# Fitting a minibinder to a STAS/SEC14 domain

The binder covers a largely hydrophobic helical face of a STAS/SEC14 domain-containing protein from unclassified Deltaproteobacteria, a patch of valine, leucine, isoleucine and methionine bordered by arginines. Every structure and binding effect described here is a computer prediction, with nothing measured.

Target sequence: MAIIAVNESHAPIITAVFTGPPSDDDVKRYLARSTNYLAMQLPYALIISGTKIDTLSATQRRLFADWVRDHKAALERLCAGQAYIMPSVLQRMILRSVLMLQTVPVPNKVFSTTVEAWPWLVERLDTCGILIDAALREPREI

Starting binder, 64 residues: SFKEQIKAIKKALEIAKKIDDPEVKKDLKEQEKKLEEYEKTGKKDKNFKEVATYIYLAADVPEN

Structure prediction before any mutation:
């Protein structure tokens, strides 16, 4: 079972689920996979679920921040929005600790549940003119 | 020791209070209240680690 589980099968909605504390290598592999996805030049929207996240090290937070900085133009071009599922105060501070180092250059919003986040992402995709199958307009379990 | 842990967390709290964000300021007040109770009673509960982690993240300093 992956510590950072990415699901692309619901494209253009991509999900990443963080479970427990990742190693530095887990983070680097996730970021490399993310780079490869951007290279495909496909518009998308992202859900990052932190409902089971453990804390991130200072090194890991900088890895995420540096990656965003290094890919700002591609993110602005391809990502319609990023939803974060962070129901607890600590989970939201973990997220904020990364965003304080580097803001995300696309619409992004924090939610307590996937059910709340899903319609927001569909609206982002619609606003950006990105086609989505009718079946994917309803929330899916991630 | 527990007293040394509280002292370290309080140093991080003073750094964290410099954050110019109303939501963080509100959450920090809640963590500070819990920290003061731990200091007063000399006892921690199941939430102590989360309180410490929150404050260290907000201050951007390493946790021991």
């Amino acid at each position: 079972m992956a510590i950072i589980a990415v699901n692309e099968s619901h494209a253009p909605i991509i999900t990443a689920v963080f479970t427990g504390p990742p190693s530095d290598d887990d983070v680097k592999r996730y970021l490399a996979r993310s780079t490869n996805y951007l290279a495909m030049q496909l518009p998308y929207a992202l859900i990052i679920s932190g409902t089971k996240i453990d804390t991130l090290s200072a090194t890991q937070r900088r890895l995420f921040a540096d990656w965003v900085r290094d890919h700002k133009a591609a993110l602005e071009r391809l990502c319609a929005g990023q939803a974060y599922i962070m129901p607890s105060v600590l989970q939201r501070m973990i997220l904020r600790s990364v965003l304080m180092l580097q803001t995300v250059p696309v619409p992004n919003k924090v939610f307590s549940t996937t059910v709340e986040a899903w319609p927001w992402l569909v609206e982002r995709l619609d606003t950006c003119g990105i086609l989505i199958d009718a079946a994917l307009r309803e929330p899916r379990e991630i | 020791s527990f007293k040394e842990q509280i002292k370290a967390i309080k140093k991080a709290l003073e750094i964290a209070k410099k954050i110019d964000d109303p939501e963080v300021k509100k959450d920090l007040k809640e963590q500070e209240k819990k920290l003061e109770e731990y200091e007063k009673t000399g006892k921690k509960d199941k939430n102590f680690k989360e309180v410490a982690t929150y404050i260290y993240l907000a201050a951007d300093v390493p946790e021991n």

Each round changes the baseline, the best design so far. The residues changed always belong to the binder.

## Helix 3 and the hydrophobic patch

Round 1. What happens if Tyr54 goes to Lys and Ala58 to Ile?

Result: The pair is predicted to be strongly deleterious. Tyr54 lies against target Val89, Leu90 and Met93, and Ala58 against Met93; the variant finds no reliable binding position. Either a charge on this oily surface or added bulk could be responsible.

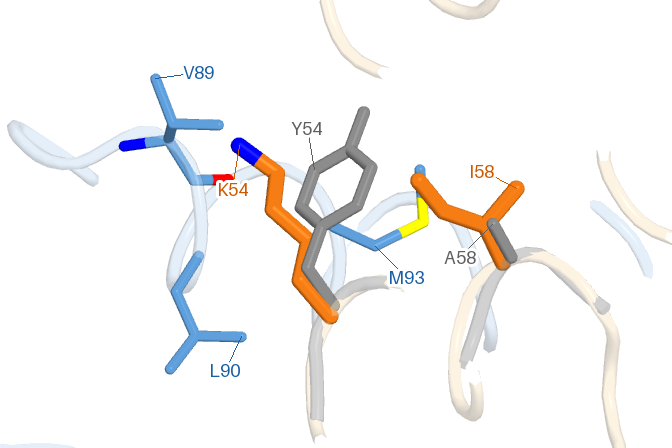
Tyr54 to Lys and Ala58 to Ile, overlaid on the earlier pose near Val89, Leu90 and Met93, with old side chains gray, new ones orange and target residues blue. Only one of the repeated predictions is pictured each time, with dashes for its possible hydrogen bonds; the text counts only contacts that most of the models share.

Round 2. How does Ala58 to Val fare alone?

Result: The prediction is strongly deleterious. Alanine's contact with target Met93 gives way to an uncertain docking, suggesting little room for a branched side chain.

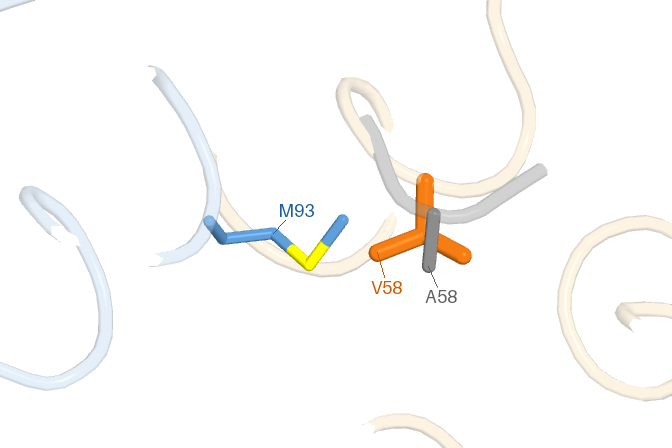
Ala58 to Val beside target Met93.

## Helices 1 and 2 and the arginine edge

Round 3. What about Ile9 to Leu, in helix 1?

Result: This is predicted to be beneficial, and Leu9 joins the baseline. Neither side chain steadily touches the target. Elsewhere, binder Asp21 reaches target Met100 and binder Val61 reaches Ser97, while Ala58 leaves Met93. The effect seems indirect, perhaps through the binder's own packing.

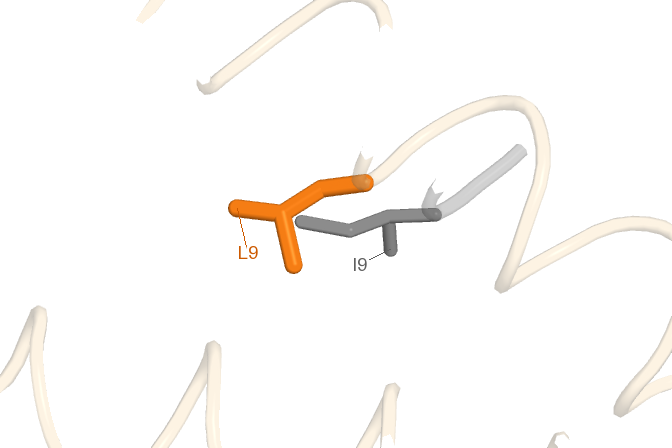
Ile9 to Leu, with no target residue close enough to draw.

Round 4. What follows from Val24 to Ile with Pro62 to Ala?

Result: Together they are predicted to be beneficial, and both are kept. In helix 2, Val24 touches only target Met93, whereas the longer Ile24 also reaches Arg96 and Met100. Position 62 has no steady contact either way, though removing proline may settle helix 3. The credit cannot be divided.

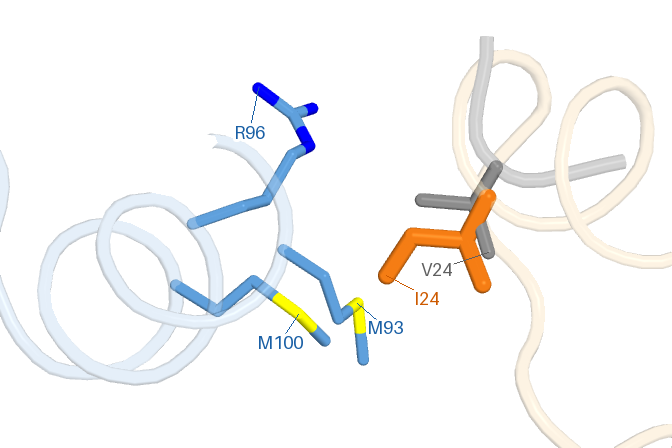
Val24 to Ile near target Met93, Arg96 and Met100.

Round 5. And Ile24 to Tyr?

Result: A deleterious effect is predicted. Tyrosine retains target Met93 and Arg96 but loses Met100. Binder Asp21 and Glu23 give up their salt bridges to Arg96, although Asp27 gains one. The ring may disturb this charged edge.

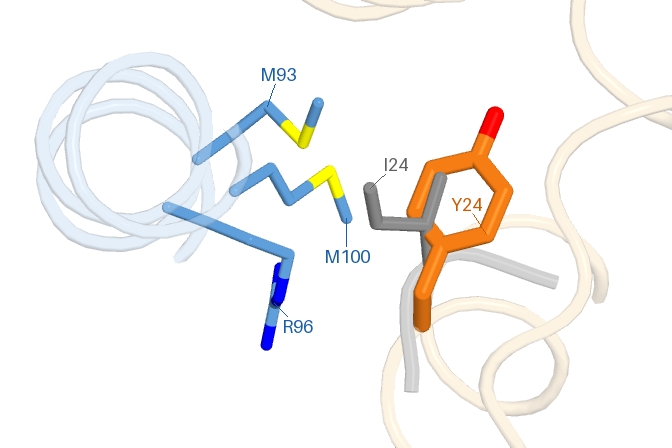
Ile24 to Tyr near target Met93, Arg96 and Met100.

Round 6. What do Glu23 to Met and Thr53 to Met do together?

Result: They are predicted to be deleterious. Met53 touches target Leu90 just as threonine does, while uncharged Met23 forfeits the salt bridge to Arg96, plausibly the greater cost.

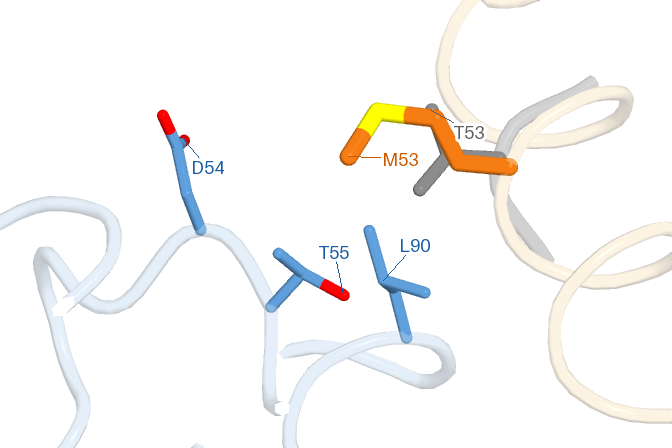
Thr53 to Met near target Asp54, Thr55 and Leu90.

Round 7. Suppose Ile19 goes to Phe and Asp27 to Tyr?

Result: The predicted effect is strongly deleterious. In the baseline, loop residue Ile19 grazes target Met93 and Met100, and Asp27 rests on Val89. With both rings present, no dependable complex emerges; either might crowd the interface.

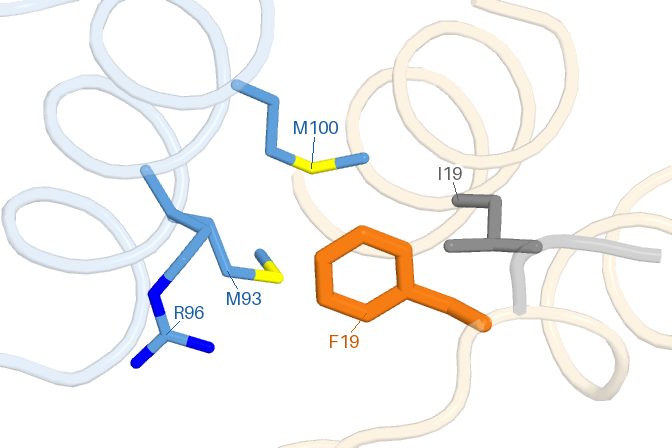
Ile19 to Phe near target Met93, Arg96 and Met100.

## The surface around target Leu90

Round 8. How do Glu50 to Phe and Tyr54 to Phe fare in helix 3?

Result: This combination is predicted to be strongly deleterious. Both original residues touch target Leu90, and Tyr54 also covers Val89 and Met93. Phenylalanine looks chemically suited to these neighbours, yet the binder's placement becomes uncertain, and the contacts do not say why.

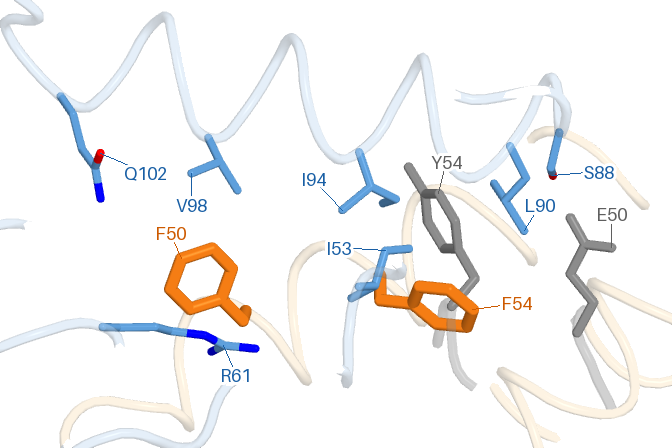
Tyr54 to Phe and Glu50 to Phe, with target residues including Ser88, Leu90 and Ile94.

Round 9. What about Glu50 to Gln with Asn64 to Asp?

Result: The pair is predicted to be deleterious. Gln50 stays against target Leu90, but the binder's terminal residue trades its contact with target Ala58 for a glancing one with Arg62. The salt bridge to Arg96 also shifts from binder Asp21 to Asp27. Neither change can be singled out.

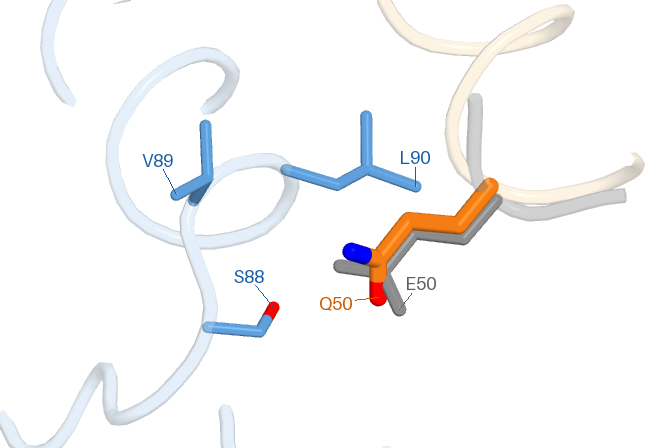
Glu50 to Gln near target Ser88, Val89 and Leu90.

Round 10. What comes of Tyr54 to Ile and Leu57 to Val?

Result: A strongly deleterious effect is predicted. Ile54 preserves tyrosine's contacts with target Val89, Leu90 and Met93. Leu57 reaches Met93 and Ile94, but Val57 meets only Leu90, so it may be too short to fill the site.

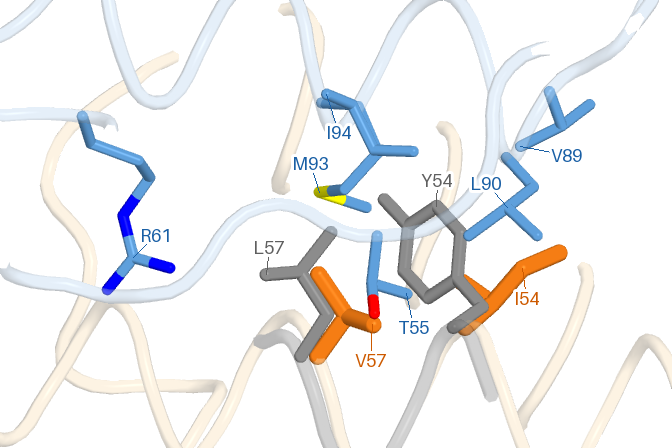
Tyr54 to Ile and Leu57 to Val, with target residues including Val89, Leu90, Met93 and Ile94.

Round 11. And Asp27 to Tyr combined with Glu50 to Gln?

Result: This is predicted to be strongly deleterious. The original residues lie on target Val89 and Leu90 respectively, while the variant cannot be placed with confidence. Gln50 allows docking in round 9, so suspicion falls on Tyr27, shared with round 7.

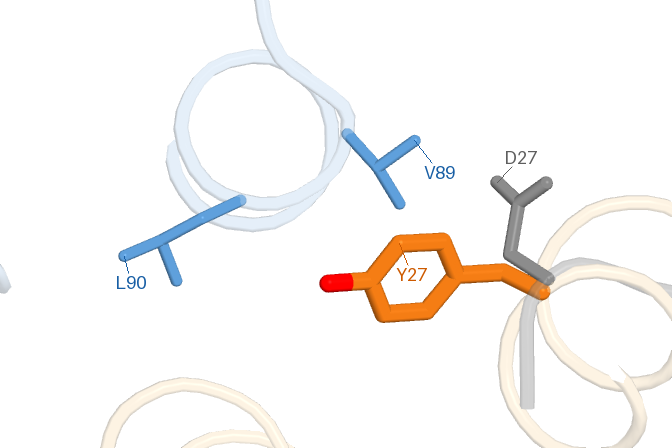
Asp27 to Tyr, overlaid on the earlier pose near target Val89 and Leu90.

Round 12. What does Glu50 to Trp do by itself?

Result: The change is predicted to be strongly deleterious. Glutamate sits against target Leu90, but tryptophan leaves no trustworthy binding arrangement. Its bulk, the lost charge or both may matter.

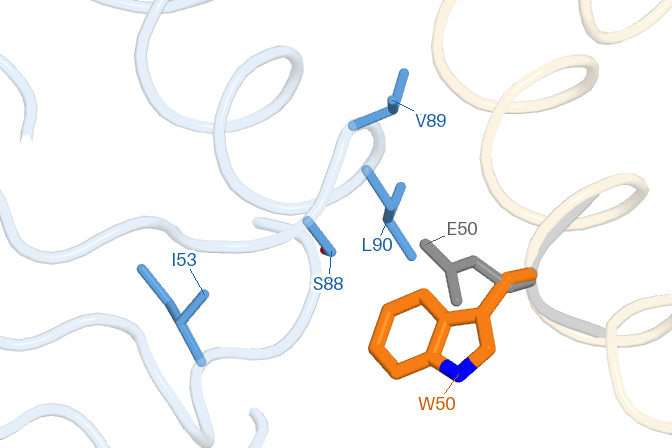
Glu50 to Trp, overlaid on the earlier pose near target Ser88, Val89 and Leu90.

Round 13. How about Glu30 to Gln with Glu50 to Leu?

Result: The prediction is again strongly deleterious. Position 30 has no steady target contact before or after, and Leu50 still touches target Leu90, so contacts leave this unexplained. Every replacement tried at position 50 removes a negative charge, which may be a clue.

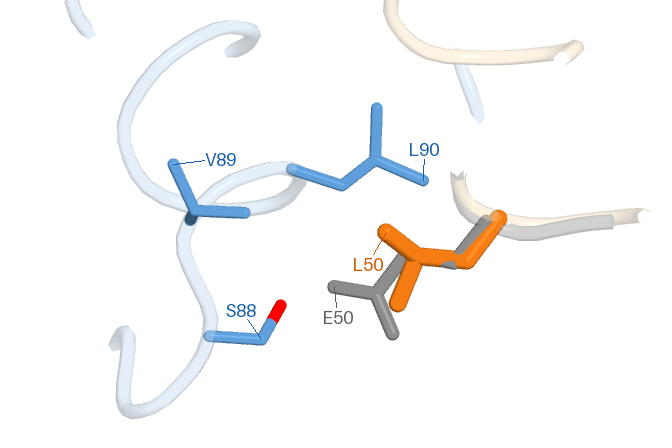
Glu50 to Leu near target Ser88, Val89 and Leu90.

Round 14. What happens with Tyr54 to Ile and Leu57 to Phe?

Result: The pair is predicted to be beneficial, and both enter the baseline. Ile54 keeps tyrosine's partners. Phe57 retains target Met93 and Ile94 and adds Thr55, Arg61, Leu90 and Ser97. This variant differs from round 10 only at position 57, so phenylalanine clearly outdoes valine, probably by filling the space between these target segments. Ile54's own contribution remains unknown.

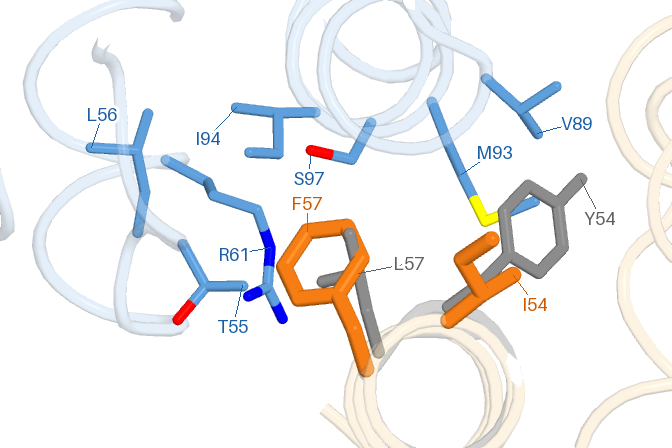
Leu57 to Phe and Tyr54 to Ile, with target residues including Thr55, Arg61, Met93, Ile94 and Ser97.

## Around target Met93 and Arg96

Round 15. What follows from Glu23 to Asp and Ile24 to Lys?

Result: These changes are predicted to be strongly deleterious. Baseline Glu23 pairs with target Arg96, and Ile24 leans on Met93 and Arg96; the variant has no convincing docking. Aspartate may fall short, and lysine would bring positive charge beside the arginine.

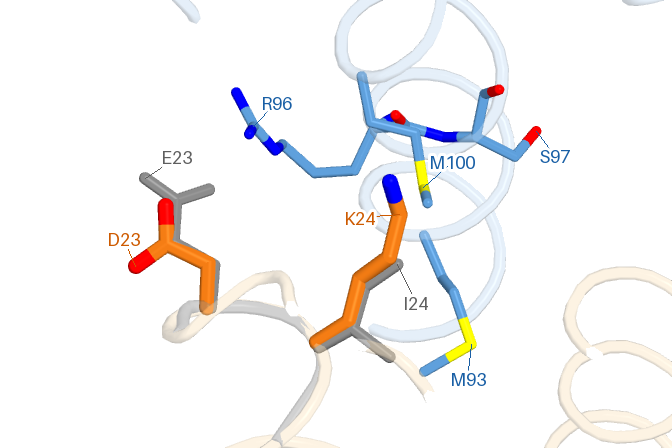
Ile24 to Lys and Glu23 to Asp, overlaid on the earlier pose near target Met93, Arg96, Ser97 and Met100.

Round 16. Suppose Ile54 goes to Lys and Val61 to Gln?

Result: A strongly deleterious outcome is predicted. Ile54 covers target Val89, Leu90 and Met93, and Val61 meets Ser97 and Met100. With polar replacements the modelled complex becomes unreliable. As in round 1, burying lysine may be costly, though neither round isolates it.

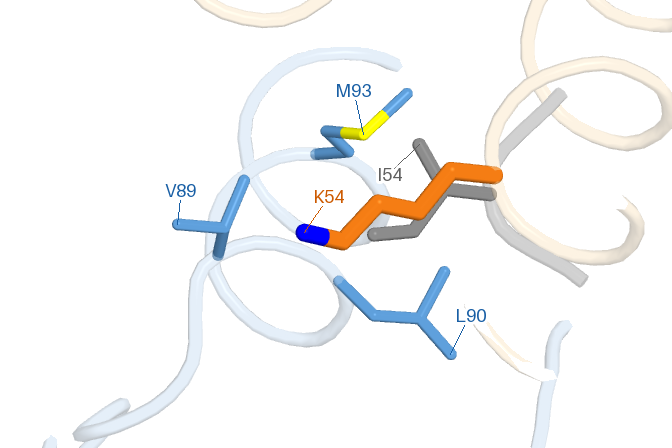
Ile54 to Lys near target Val89, Leu90 and Met93.

Round 17. What about Glu23 to Phe with Phe57 to Met?

Result: The combination is predicted to be strongly deleterious. Phe23 only brushes target Arg96, with no salt bridge. Met57 keeps Thr55, Leu90, Met93 and Ile94 but loses Arg61 and Ser97. Both losses could contribute.

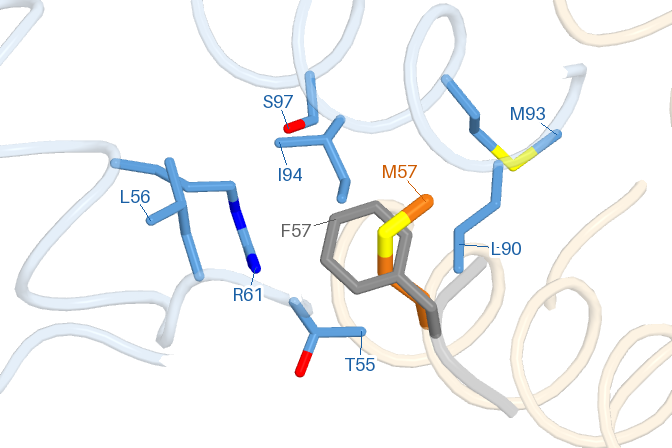
Phe57 to Met, with target residues including Thr55, Arg61, Ile94 and Ser97.

## The whole interface

The best design comes from round 14 and carries Leu9, Ile24, Ile54, Phe57 and Ala62. It is predicted to be far better than the start, with a confidently modelled interface.

Final binder: SFKEQIKALKKALEIAKKIDDPEIKKDLKEQEKKLEEYEKTGKKDKNFKEVATIIYFAADVAEN

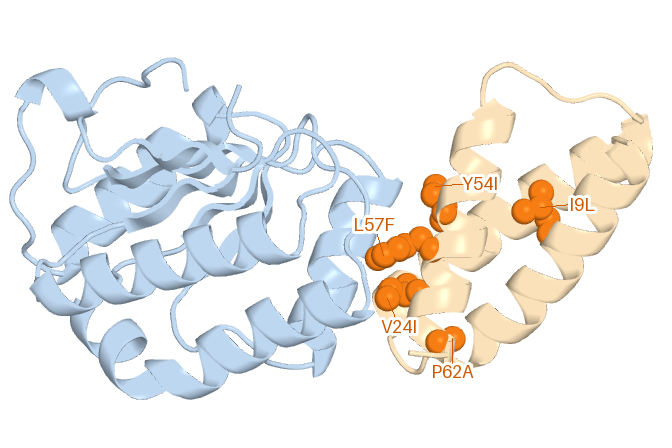
The final complex, with the target pale blue, the binder pale orange and changed side chains as orange spheres.

The predictions favor a hydrophobic centre over target Val89, Leu90, Met93 and Ile94: a broad ring at binder position 57 and aliphatic side chains at 24 and 54, supported by Leu28 on Met93 and by Ile19 and Val61 on Met100. Around it they favor acids, with binder Asp21 and Glu23 pairing with target Arg96, and Asp60 with Arg61. Binder Asn64 adds a backbone hydrogen bond to target Arg62.

They also favor keeping binder Ala58 small and Glu50 in place, and avoiding tyrosine at 24. On the weaker evidence of paired changes, they argue against tyrosine at 27, lysine at 24 or 54, valine at 57 and replacing Glu23.